The starting design is an antibody Fv that sits across several helices and loops of a bacterial tRNA (guanine-N(1)-)-methyltransferase C-terminal domain-containing protein.

Target sequence: MQSDAVPLALDVALVHYPVVNKTGETIGAALTNLDLHDIARACRTFGVGRFYVVTPHHDQQGMIREILAHWRTGHGARANPDRSAALALVRICPDLDSLYAAVTAERGQRPTILATSARAGGKSWTFDRSKSAIAAGGPMLLLFGTAWGLAPEVLAGVDGVLPPIVGPDISYNHISVRSAVAIVLDRLLGIRS

Starting design: VH: QVQLVESGGGVVQPGGSLRLSCAASGFTFSDSDMHWVRQVPGKGLEWVAIIGDDNTDTYYADSVQGRFTISRDNSKKTLFLRMNSLRAEDTAVYYCAKASYVYQYFDYWGQGTLVTVSS VL: DIQMTQSPSTLSASVGDRVTITCRASQGVSSFLAWYQQKPGKAPKLLIYKASTLQSGVPSRFSGSGSGTEFTLTITSLQPEDFATYYCQQLLVGFTFGQGTKVEIK

The two are predicted to dock like this:
Amino acid sequence: MQSDAVPLALDVALVHYPVVNKTGETIGAALTNLDLHDIARACRTFGVGRFYVVTPHHDQQGMIREILAHWRTGHGARANPDRSAALALVRICPDLDSLYAAVTAERGQRPTILATSARAGGKSWTFDRSKSAIAAGGPMLLLFGTAWGLAPEVLAGVDGVLPPIVGPDISYNHISVRSAVAIVLDRLLGIRS
Amino acid sequence: QVQLVESGGGVVQPGGSLRLSCAASGFTFSDSDMHWVRQVPGKGLEWVAIIGDDNTDTYYADSVQGRFTISRDNSKKTLFLRMNSLRAEDTAVYYCAKASYVYQYFDYWGQGTLVTVSS
Amino acid sequence: DIQMTQSPSTLSASVGDRVTITCRASQGVSSFLAWYQQKPGKAPKLLIYKASTLQSGVPSRFSGSGSGTEFTLTITSLQPEDFATYYCQQLLVGFTFGQGTKVEIK
Repeated sequence: MQSDAVPLALDVALVHYPVVNKTGETIGAALTNLDLHDIARACRTFGVGRFYVVTPHHDQQGMIREILAHWRTGHGARANPDRSAALALVRICPDLDSLYAAVTAERGQRPTILATSARAGGKSWTFDRSKSAIAAGGPMLLLFGTAWGLAPEVLAGVDGVLPPIVGPDISYNHISVRSAVAIVLDRLLGIRS
Repeated sequence: QVQLVESGGGVVQPGGSLRLSCAASGFTFSDSDMHWVRQVPGKGLEWVAIIGDDNTDTYYADSVQGRFTISRDNSKKTLFLRMNSLRAEDTAVYYCAKASYVYQYFDYWGQGTLVTVSS
Repeated sequence: DIQMTQSPSTLSASVGDRVTITCRASQGVSSFLAWYQQKPGKAPKLLIYKASTLQSGVPSRFSGSGSGTEFTLTITSLQPEDFATYYCQQLLVGFTFGQGTKVEIK
């Protein structure tokens, strides 16, 4: 493996607010500890630079910081080094403006921001275009929304929207956010044999 | 005044199927993660499954993965557990539980419904 | 996976006694621990979350302490309604319960 290789210029964000419920109302979604662990492991597997969690709730931020602190140092790090390595990617932001500022500071320039949505508008990006942009080395940030997805005002601000993930049974298109992250990362970064 | 009421329990043969329901009231159901927890009579609690705000963010205990499906209908404020390929060790009282928003502890529980798997 | 072990498994006590129940995690769980009370024939009820924070409506005779791997639930003056089974639960990775501690009338 590349020792201390420059991380991919690709970051992932899980956005808990603003997202929408089934009726289109703007809400904040809860974070489960299992999502945090599973998405972090997918990000680590595919060489993602950072995994950002966006939540405005101070108590949720505190909860995540306690989880990260446990695995970053001491007993947690020794007991499960693979979990520690995955969780080392995680950063917390209170809102999208803070997220974008943090990614820009880390990467040295504003990233290309892509989102997933079942309601892709006129900002469609193919997976092939997105792979080409990553290969060109410009920084990229992928946004994933919890609940029924990112709020419309978030989608209005992104540079592009990836196609929905569609299987052979087109009548069933309800993929969990952790699965969506893994599938999108595989489509963009996965090694095919 | 949060209420969770399970129904749908009963006696079923091994290999059979059953669908449990949990009717919720007194809170914003669509904002809460929901769980199923089971308890073999005279034994301890075993977590079974979680579902997030919609039908797509689900996790299962290893003992039920691939056999049970947790789902929800937010418009009817109802949580479901569809149980297939039932085994004797699935005999238990099944509780639904609501997670608190911030800390995810199970702050409210239903009264449970008994599932008995026997020939 | 994080395993939770409670002790004692069964405890006999009289009304007015001070009761202490312990819960040990196989790995540190920080303060991500809850305590539940279950009376015979009833559903569990949340007593304590975040290791030491009392849930609303729970009597002040209940208290929780500890962090990391060792946690304690204390009832300072046992009442008739406190005869029940008590469970700890870790929420750092998943949602694992201890096996329970039954508090019985002496």

Heavy-chain CDR-H2 meets target L34, D35, D38 and R178, while CDR-H3 reaches target H57 and D59. The light-chain loops cover the target helix bearing M63, E66 and I67, and the CDR-L3 backbone hydrogen-bonds to target N33 and H37. Numbering is sequential along each chain. All structures and outcomes here are computed predictions, not laboratory measurements.

## Mutant 1: CDR-H3

Heavy-chain V102A trims a valine resting against target D59. The substitution is predicted to boost binding and enters the parent sequence, the best design so far. Alanine still touches D59, and heavy-chain Q104 gains hydrogen bonds to target N33. The smaller side chain may let the loop settle closer.

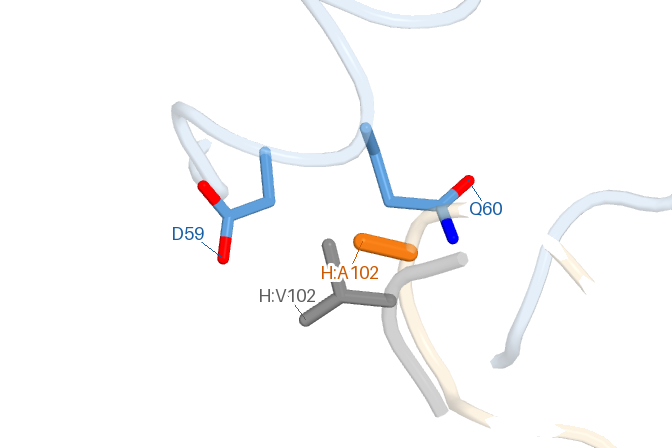
Heavy-chain V102A, with the old side chain in gray, the new one in orange, and target D59 and Q60 in blue. Here and below, any dashes link polar atoms that lie close in one sampled model; some don't hold up in repeat predictions, and the text doesn't count them.

## Mutant 2: CDR-H2 and CDR-H3

Heavy-chain D53H/Y103F replaces an aspartate touching target A29 and A147, and a tyrosine that contacts target M63 and hydrogen-bonds to E66. The predicted effect is negative. Histidine lies against target A29 and A30, while phenylalanine shifts to target D59. Losing the hydroxyl that bonds to E66 is a plausible cost, though neither substitution is tested alone.

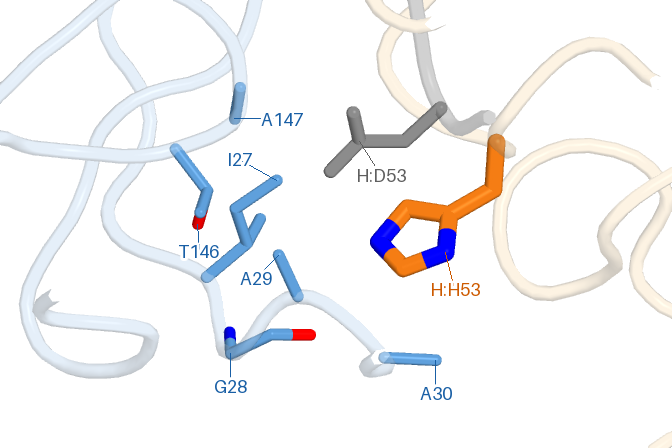
Heavy-chain D53H beside target A29, A30 and A147.

## Mutant 3: CDR-H2 and CDR-L3

Heavy-chain T56P comes with light-chain L92I. The threonine touches target H174 and I175, and the leucine meets target I67, H70 and W71. The pair is predicted to be helpful, and both join the parent sequence. Proline retains only the H174 contact, while isoleucine keeps leucine's partners. These contacts do not explain the gain, although proline may stiffen its loop usefully.

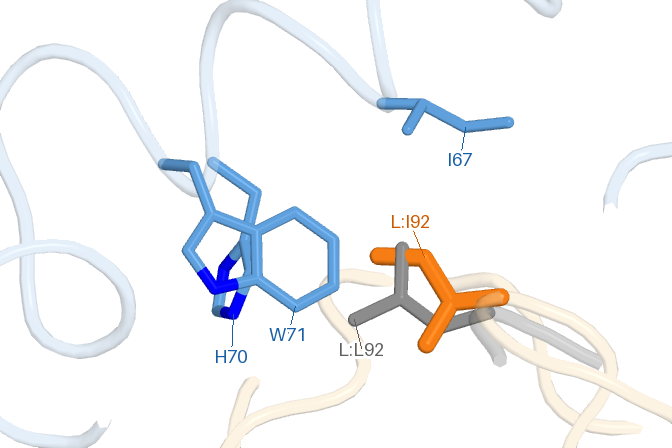
Light-chain L92I with target I67, H70 and W71.

## Mutant 4: CDR-H2 and CDR-H3

Heavy-chain D57E/A102L lengthens an aspartate salt-bridged to target R178 and enlarges the alanine beside target D59. This is predicted to diminish binding sharply. Glutamate trades the salt bridge for a hydrogen bond to the backbone of target V177. Leucine spreads onto target Q60 and M63, while heavy-chain D53 and Q104 lose bonds to the target backbone. Bulk at position 102 may hold neighboring residues away from their partners.

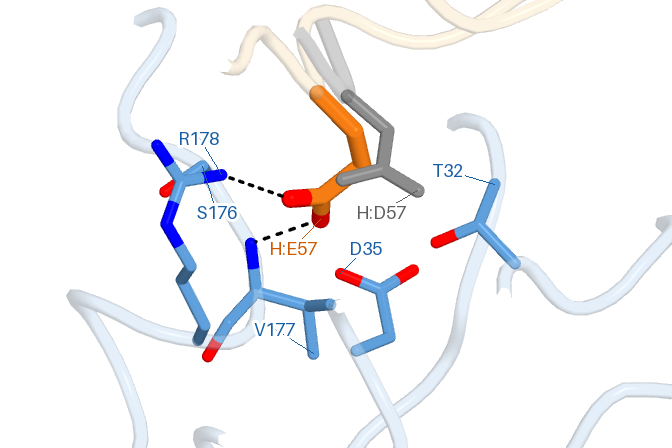
Heavy-chain D57E near target D35, S176, V177 and R178.

## Mutant 5: CDR-H2 and CDR-H3

Heavy-chain P56T/A102I restores threonine where proline touches target H174 and replaces the alanine against target D59. The predicted effect is strongly negative. Threonine adds a backbone hydrogen bond to target S176, and isoleucine reaches target Q60, but heavy-chain D53 and Y103 lose their bonds to target A30 and E66. Crowding at position 102 again fits, though removing proline may contribute.

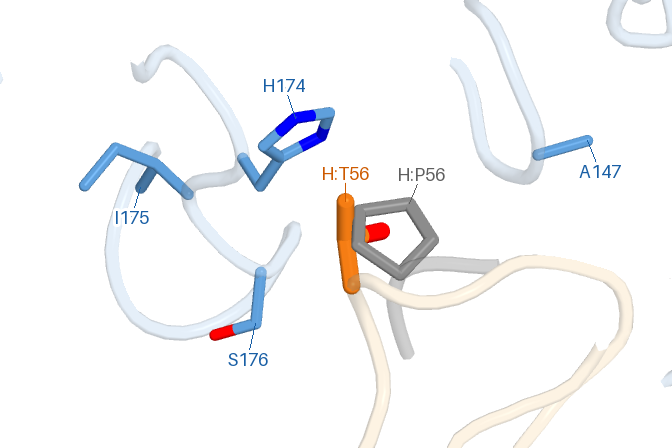
Heavy-chain P56T beside target H174, I175 and S176.

## Mutant 6: CDR-L1

Light-chain S31Y replaces a serine hydrogen-bonded to target E66. It is predicted to be harmful. Tyrosine only grazes E66, probably because its ring carries the hydroxyl too far out to reproduce the bond.

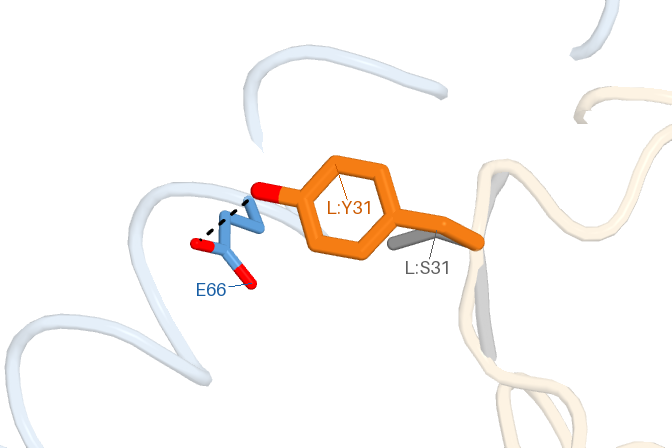
Light-chain S31Y with target E66.

## Mutant 7: CDR-H2 and CDR-L3

Heavy-chain D57E alters the salt-bridge partner of target R178, while light-chain I92L restores leucine against target I67, H70 and W71. Together they are predicted to diminish binding. Glutamate keeps the salt bridge this time and adds target S176 and V177, and leucine preserves the existing contacts. Heavy-chain D53 loses touch with target A29, but the contacts offer no clear cause.

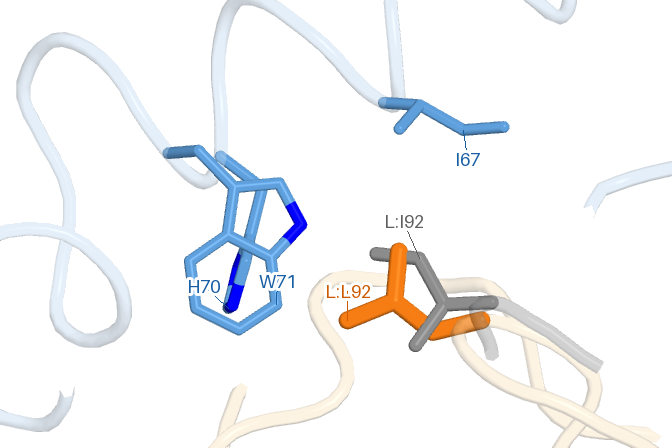
Light-chain I92L among target I67, H70 and W71.

## Mutant 8: CDR-H1 and CDR-H2

Heavy-chain D33E/Y59K changes an aspartate skimming target A30, L31 and T32, and a tyrosine nestled among target L34, D35, D38 and R178. The tyrosine hydrogen-bonds to both acids and to the backbone of L34 and D35. The pair is predicted to be very harmful. Glutamate bonds to target T32, and lysine touches L34 and forms a salt bridge with D38. These gains probably cannot replace the tyrosine's network.

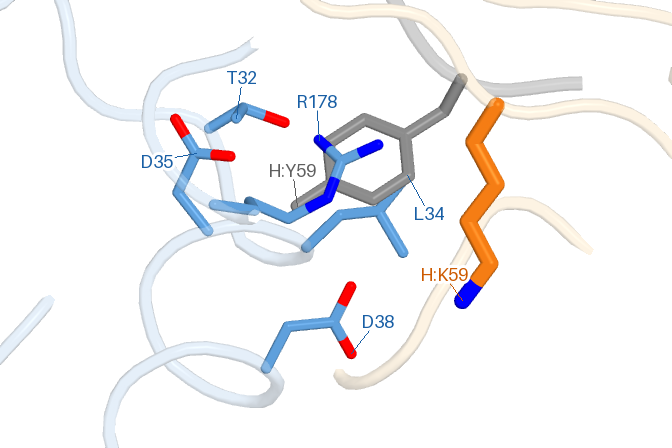
Heavy-chain Y59K with target L34, D35, D38 and R178.

## Mutant 9: CDR-H3 and CDR-L3

Heavy-chain Y103F removes the hydroxyl bonded to target E66, and light-chain L91Y enlarges a residue whose backbone bonds to target N33. Predicted binding diminishes greatly. Phenylalanine stays against target M63 without the E66 bond, and the new tyrosine retains the backbone bond. The missing hydroxyl is again a suspect, although the larger light-chain side chain may also fit poorly.

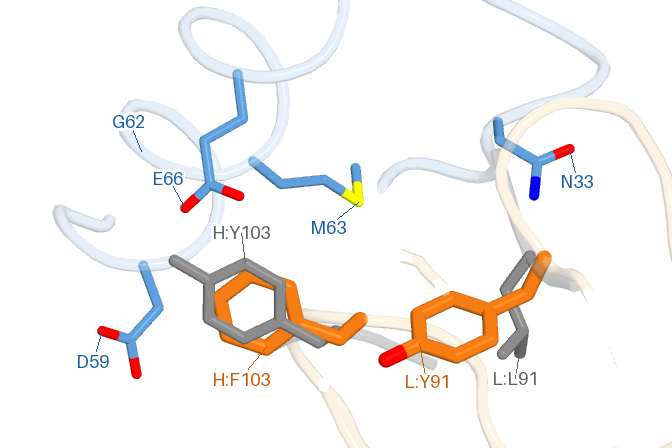
Heavy-chain Y103F and light-chain L91Y near target N33, M63 and E66.

## Mutant 10: CDR-H1 and CDR-H3

Heavy-chain D33N/Q104E neutralizes the aspartate skimming target A30 to T32, and puts an acid in place of a glutamine that bonds to target N33 and touches M63. The predicted effect is positive, and both substitutions are carried forward. Asparagine remains peripheral. Glutamate keeps the bonds to target N33 and adds one to T32, while heavy-chain framework residue W47 meets target L34. The carboxylate may suit these hydrogen-bond donors better, though the credit cannot be divided.

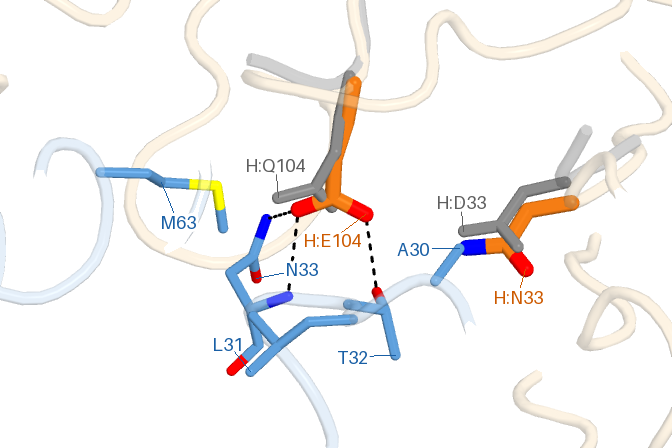
Heavy-chain D33N/Q104E with target A30, T32, N33 and M63.

## Mutant 11: CDR-H2 and CDR-H3

Heavy-chain D57E/E104H changes an aspartate near the similarly charged target D35 and the glutamate bonded to target T32 and N33. A large negative effect is predicted. The new glutamate forms a salt bridge with target R178. Histidine keeps the bond to the target N33 backbone but loses those to the T32 and N33 side chains, which may outweigh that gain.

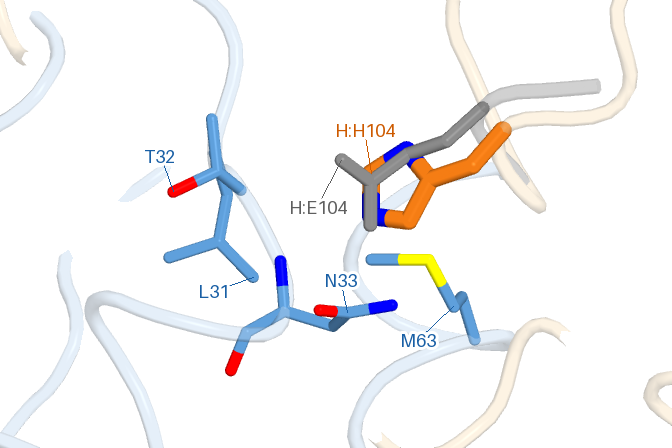
Heavy-chain E104H beside target T32, N33 and M63.

## Mutant 12: CDR-H2 and CDR-L1

Heavy-chain D53Y replaces an aspartate bonded to the backbone of target A30, and light-chain F32Y adds a hydroxyl to a ring lying on target M63, E66 and I67. The combination is predicted to diminish binding markedly. The heavy-chain tyrosine contacts target I27 and A29 without the A30 bond, and neighboring D54 loses target N21 and W148. The light-chain tyrosine bonds to E66 but leaves I67. Disturbed seating of CDR-H2 is one likely cost.

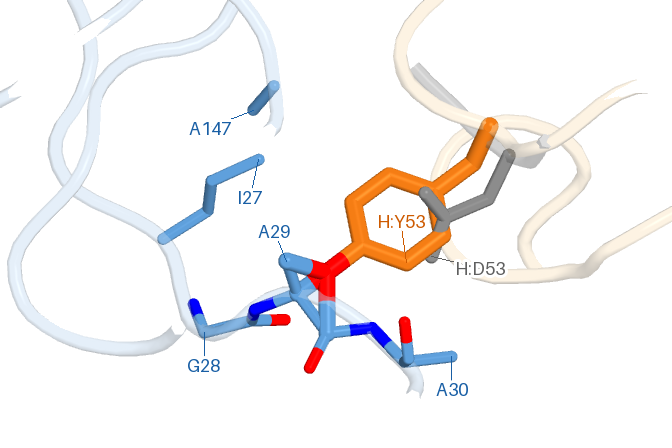
Heavy-chain D53Y with target I27, A29 and A30.

## Mutant 13: CDR-H3

Heavy-chain E104L puts a hydrocarbon where glutamate bonds to target T32 and N33. On its own, it is predicted to be very harmful. Leucine touches target N33 and M63 but makes none of those bonds, and heavy-chain Y103 loses its bond to target E66. Filling this site is apparently insufficient without hydrogen-bond acceptors.

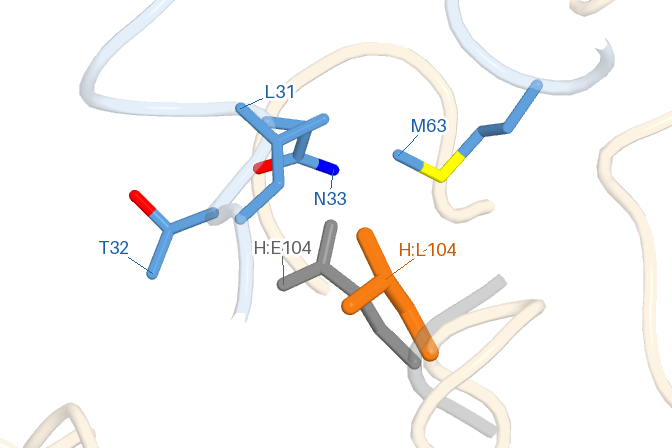
Heavy-chain E104L near target T32, N33 and M63.

## Mutant 14: CDR-H1

Heavy-chain D31Q/N33L changes two residues that only brush the target loop around A30. The predicted effect is roughly neutral, so the parent sequence stays. Glutamine remains marginal, and leucine settles against target A30 and T32. Contacts lost by heavy-chain D53 and D54 may offset this closer fit.

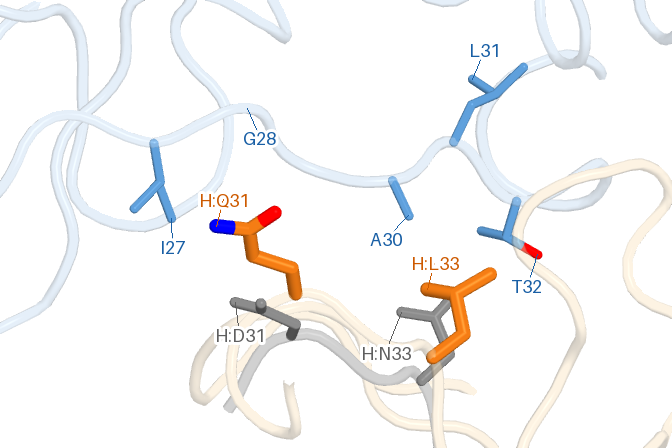
Heavy-chain D31Q/N33L along target I27, G28, A30 and T32.

## Mutant 15: CDR-H2 and CDR-L3

Heavy-chain P56W and light-chain G94L enlarge the proline against target H174 and a glycine whose backbone bonds to target N33. The predicted effect is severely negative. Tryptophan reaches target Y172 and S176, while leucine touches target L34 but gives up the N33 bond. Heavy-chain D53 switches from target A30 to A147, suggesting that the added bulk displaces the binder.

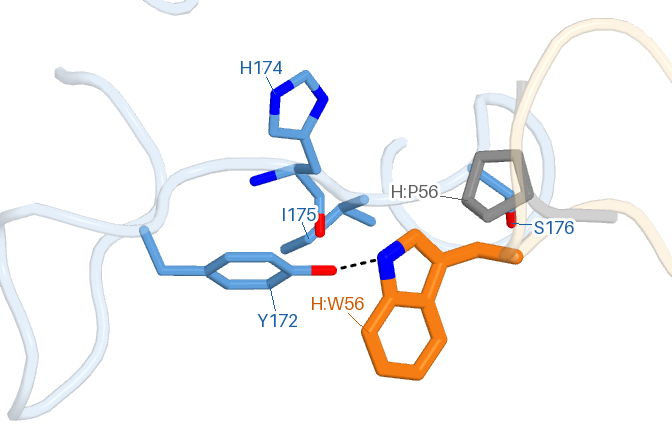
Heavy-chain P56W near target Y172, H174 and S176, with the old binder overlaid on the new pose.

## Mutant 16: CDR-L1

Light-chain S31Y returns in a parent sequence whose serine now only grazes target E66. It is predicted to be harmless, but offers no gain and is not kept. Tyrosine makes no lasting contact with the target, and heavy-chain Y101 loses its bond to target H57. The difference from mutant 6 may be that serine no longer has a hydrogen bond to lose.

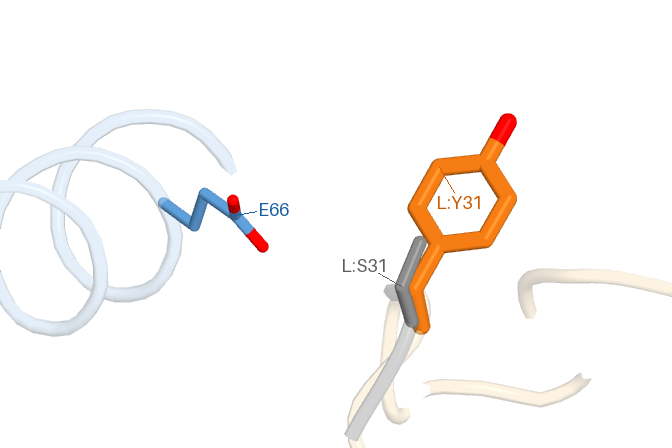
Light-chain S31Y and target E66.

## Mutant 17: CDR-H2

Heavy-chain Y59L replaces the tyrosine that hydrogen-bonds to target L34 and D35 and lies against D38 and R178. This is predicted to diminish binding greatly. Leucine touches only L34 and R178 and forms no hydrogen bonds. As with lysine, the likely problem is loss of the ring and the hydroxyl it positions.

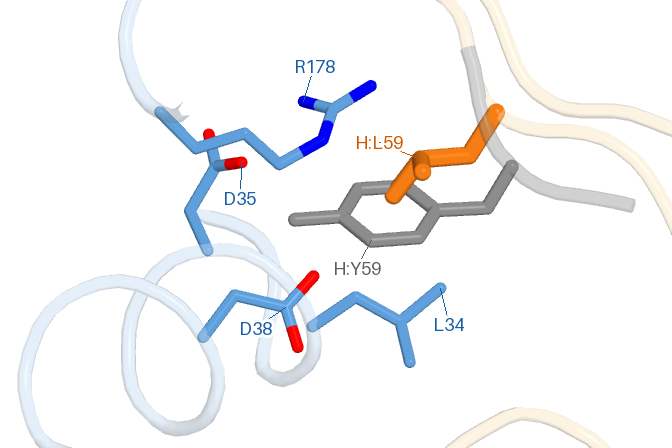
Heavy-chain Y59L among target L34, D35, D38 and R178.

## What the target favors

The best design overall is mutant 10: VH: QVQLVESGGGVVQPGGSLRLSCAASGFTFSDSNMHWVRQVPGKGLEWVAIIGDDNPDTYYADSVQGRFTISRDNSKKTLFLRMNSLRAEDTAVYYCAKASYAYEYFDYWGQGTLVTVSS VL: DIQMTQSPSTLSASVGDRVTITCRASQGVSSFLAWYQQKPGKAPKLLIYKASTLQSGVPSRFSGSGSGTEFTLTITSLQPEDFATYYCQQLIVGFTFGQGTKVEIK

It carries heavy-chain D33N/T56P/V102A/Q104E and light-chain L92I. Its predicted binding is far better than that of the starting design, and its interface is modelled with confidence.

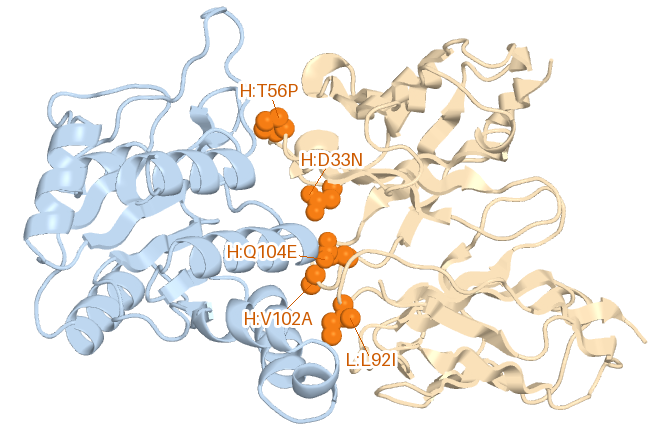
The final complex, with the target in pale blue, the binder in pale orange, and side chains that differ from the start as orange spheres.

The predictions favor a binder that satisfies the polar groups of target T32 to D35. That means tyrosine at heavy-chain 59, an acceptor such as glutamate at heavy-chain 104, and a CDR-L3 backbone free to bond to target N33. They also favor a small side chain, alanine, at heavy-chain 102.

Evidence from paired substitutions is less direct, but supports keeping heavy-chain D53 for the target A30 backbone, heavy-chain P56 beside target H174, and the heavy-chain Y103 hydroxyl for target E66. Light-chain F32 and I92 supply nonpolar cover for the target helix from M63 to W71.

The predictions disfavor leucine at heavy-chain 59 or 104. They also disfavor every tested combination that lengthens heavy-chain D57 or adds bulk at heavy-chain 53 or 102 or light-chain 94. On this surface, extra contact from a larger side chain seldom appears to repay the hydrogen bonds it displaces.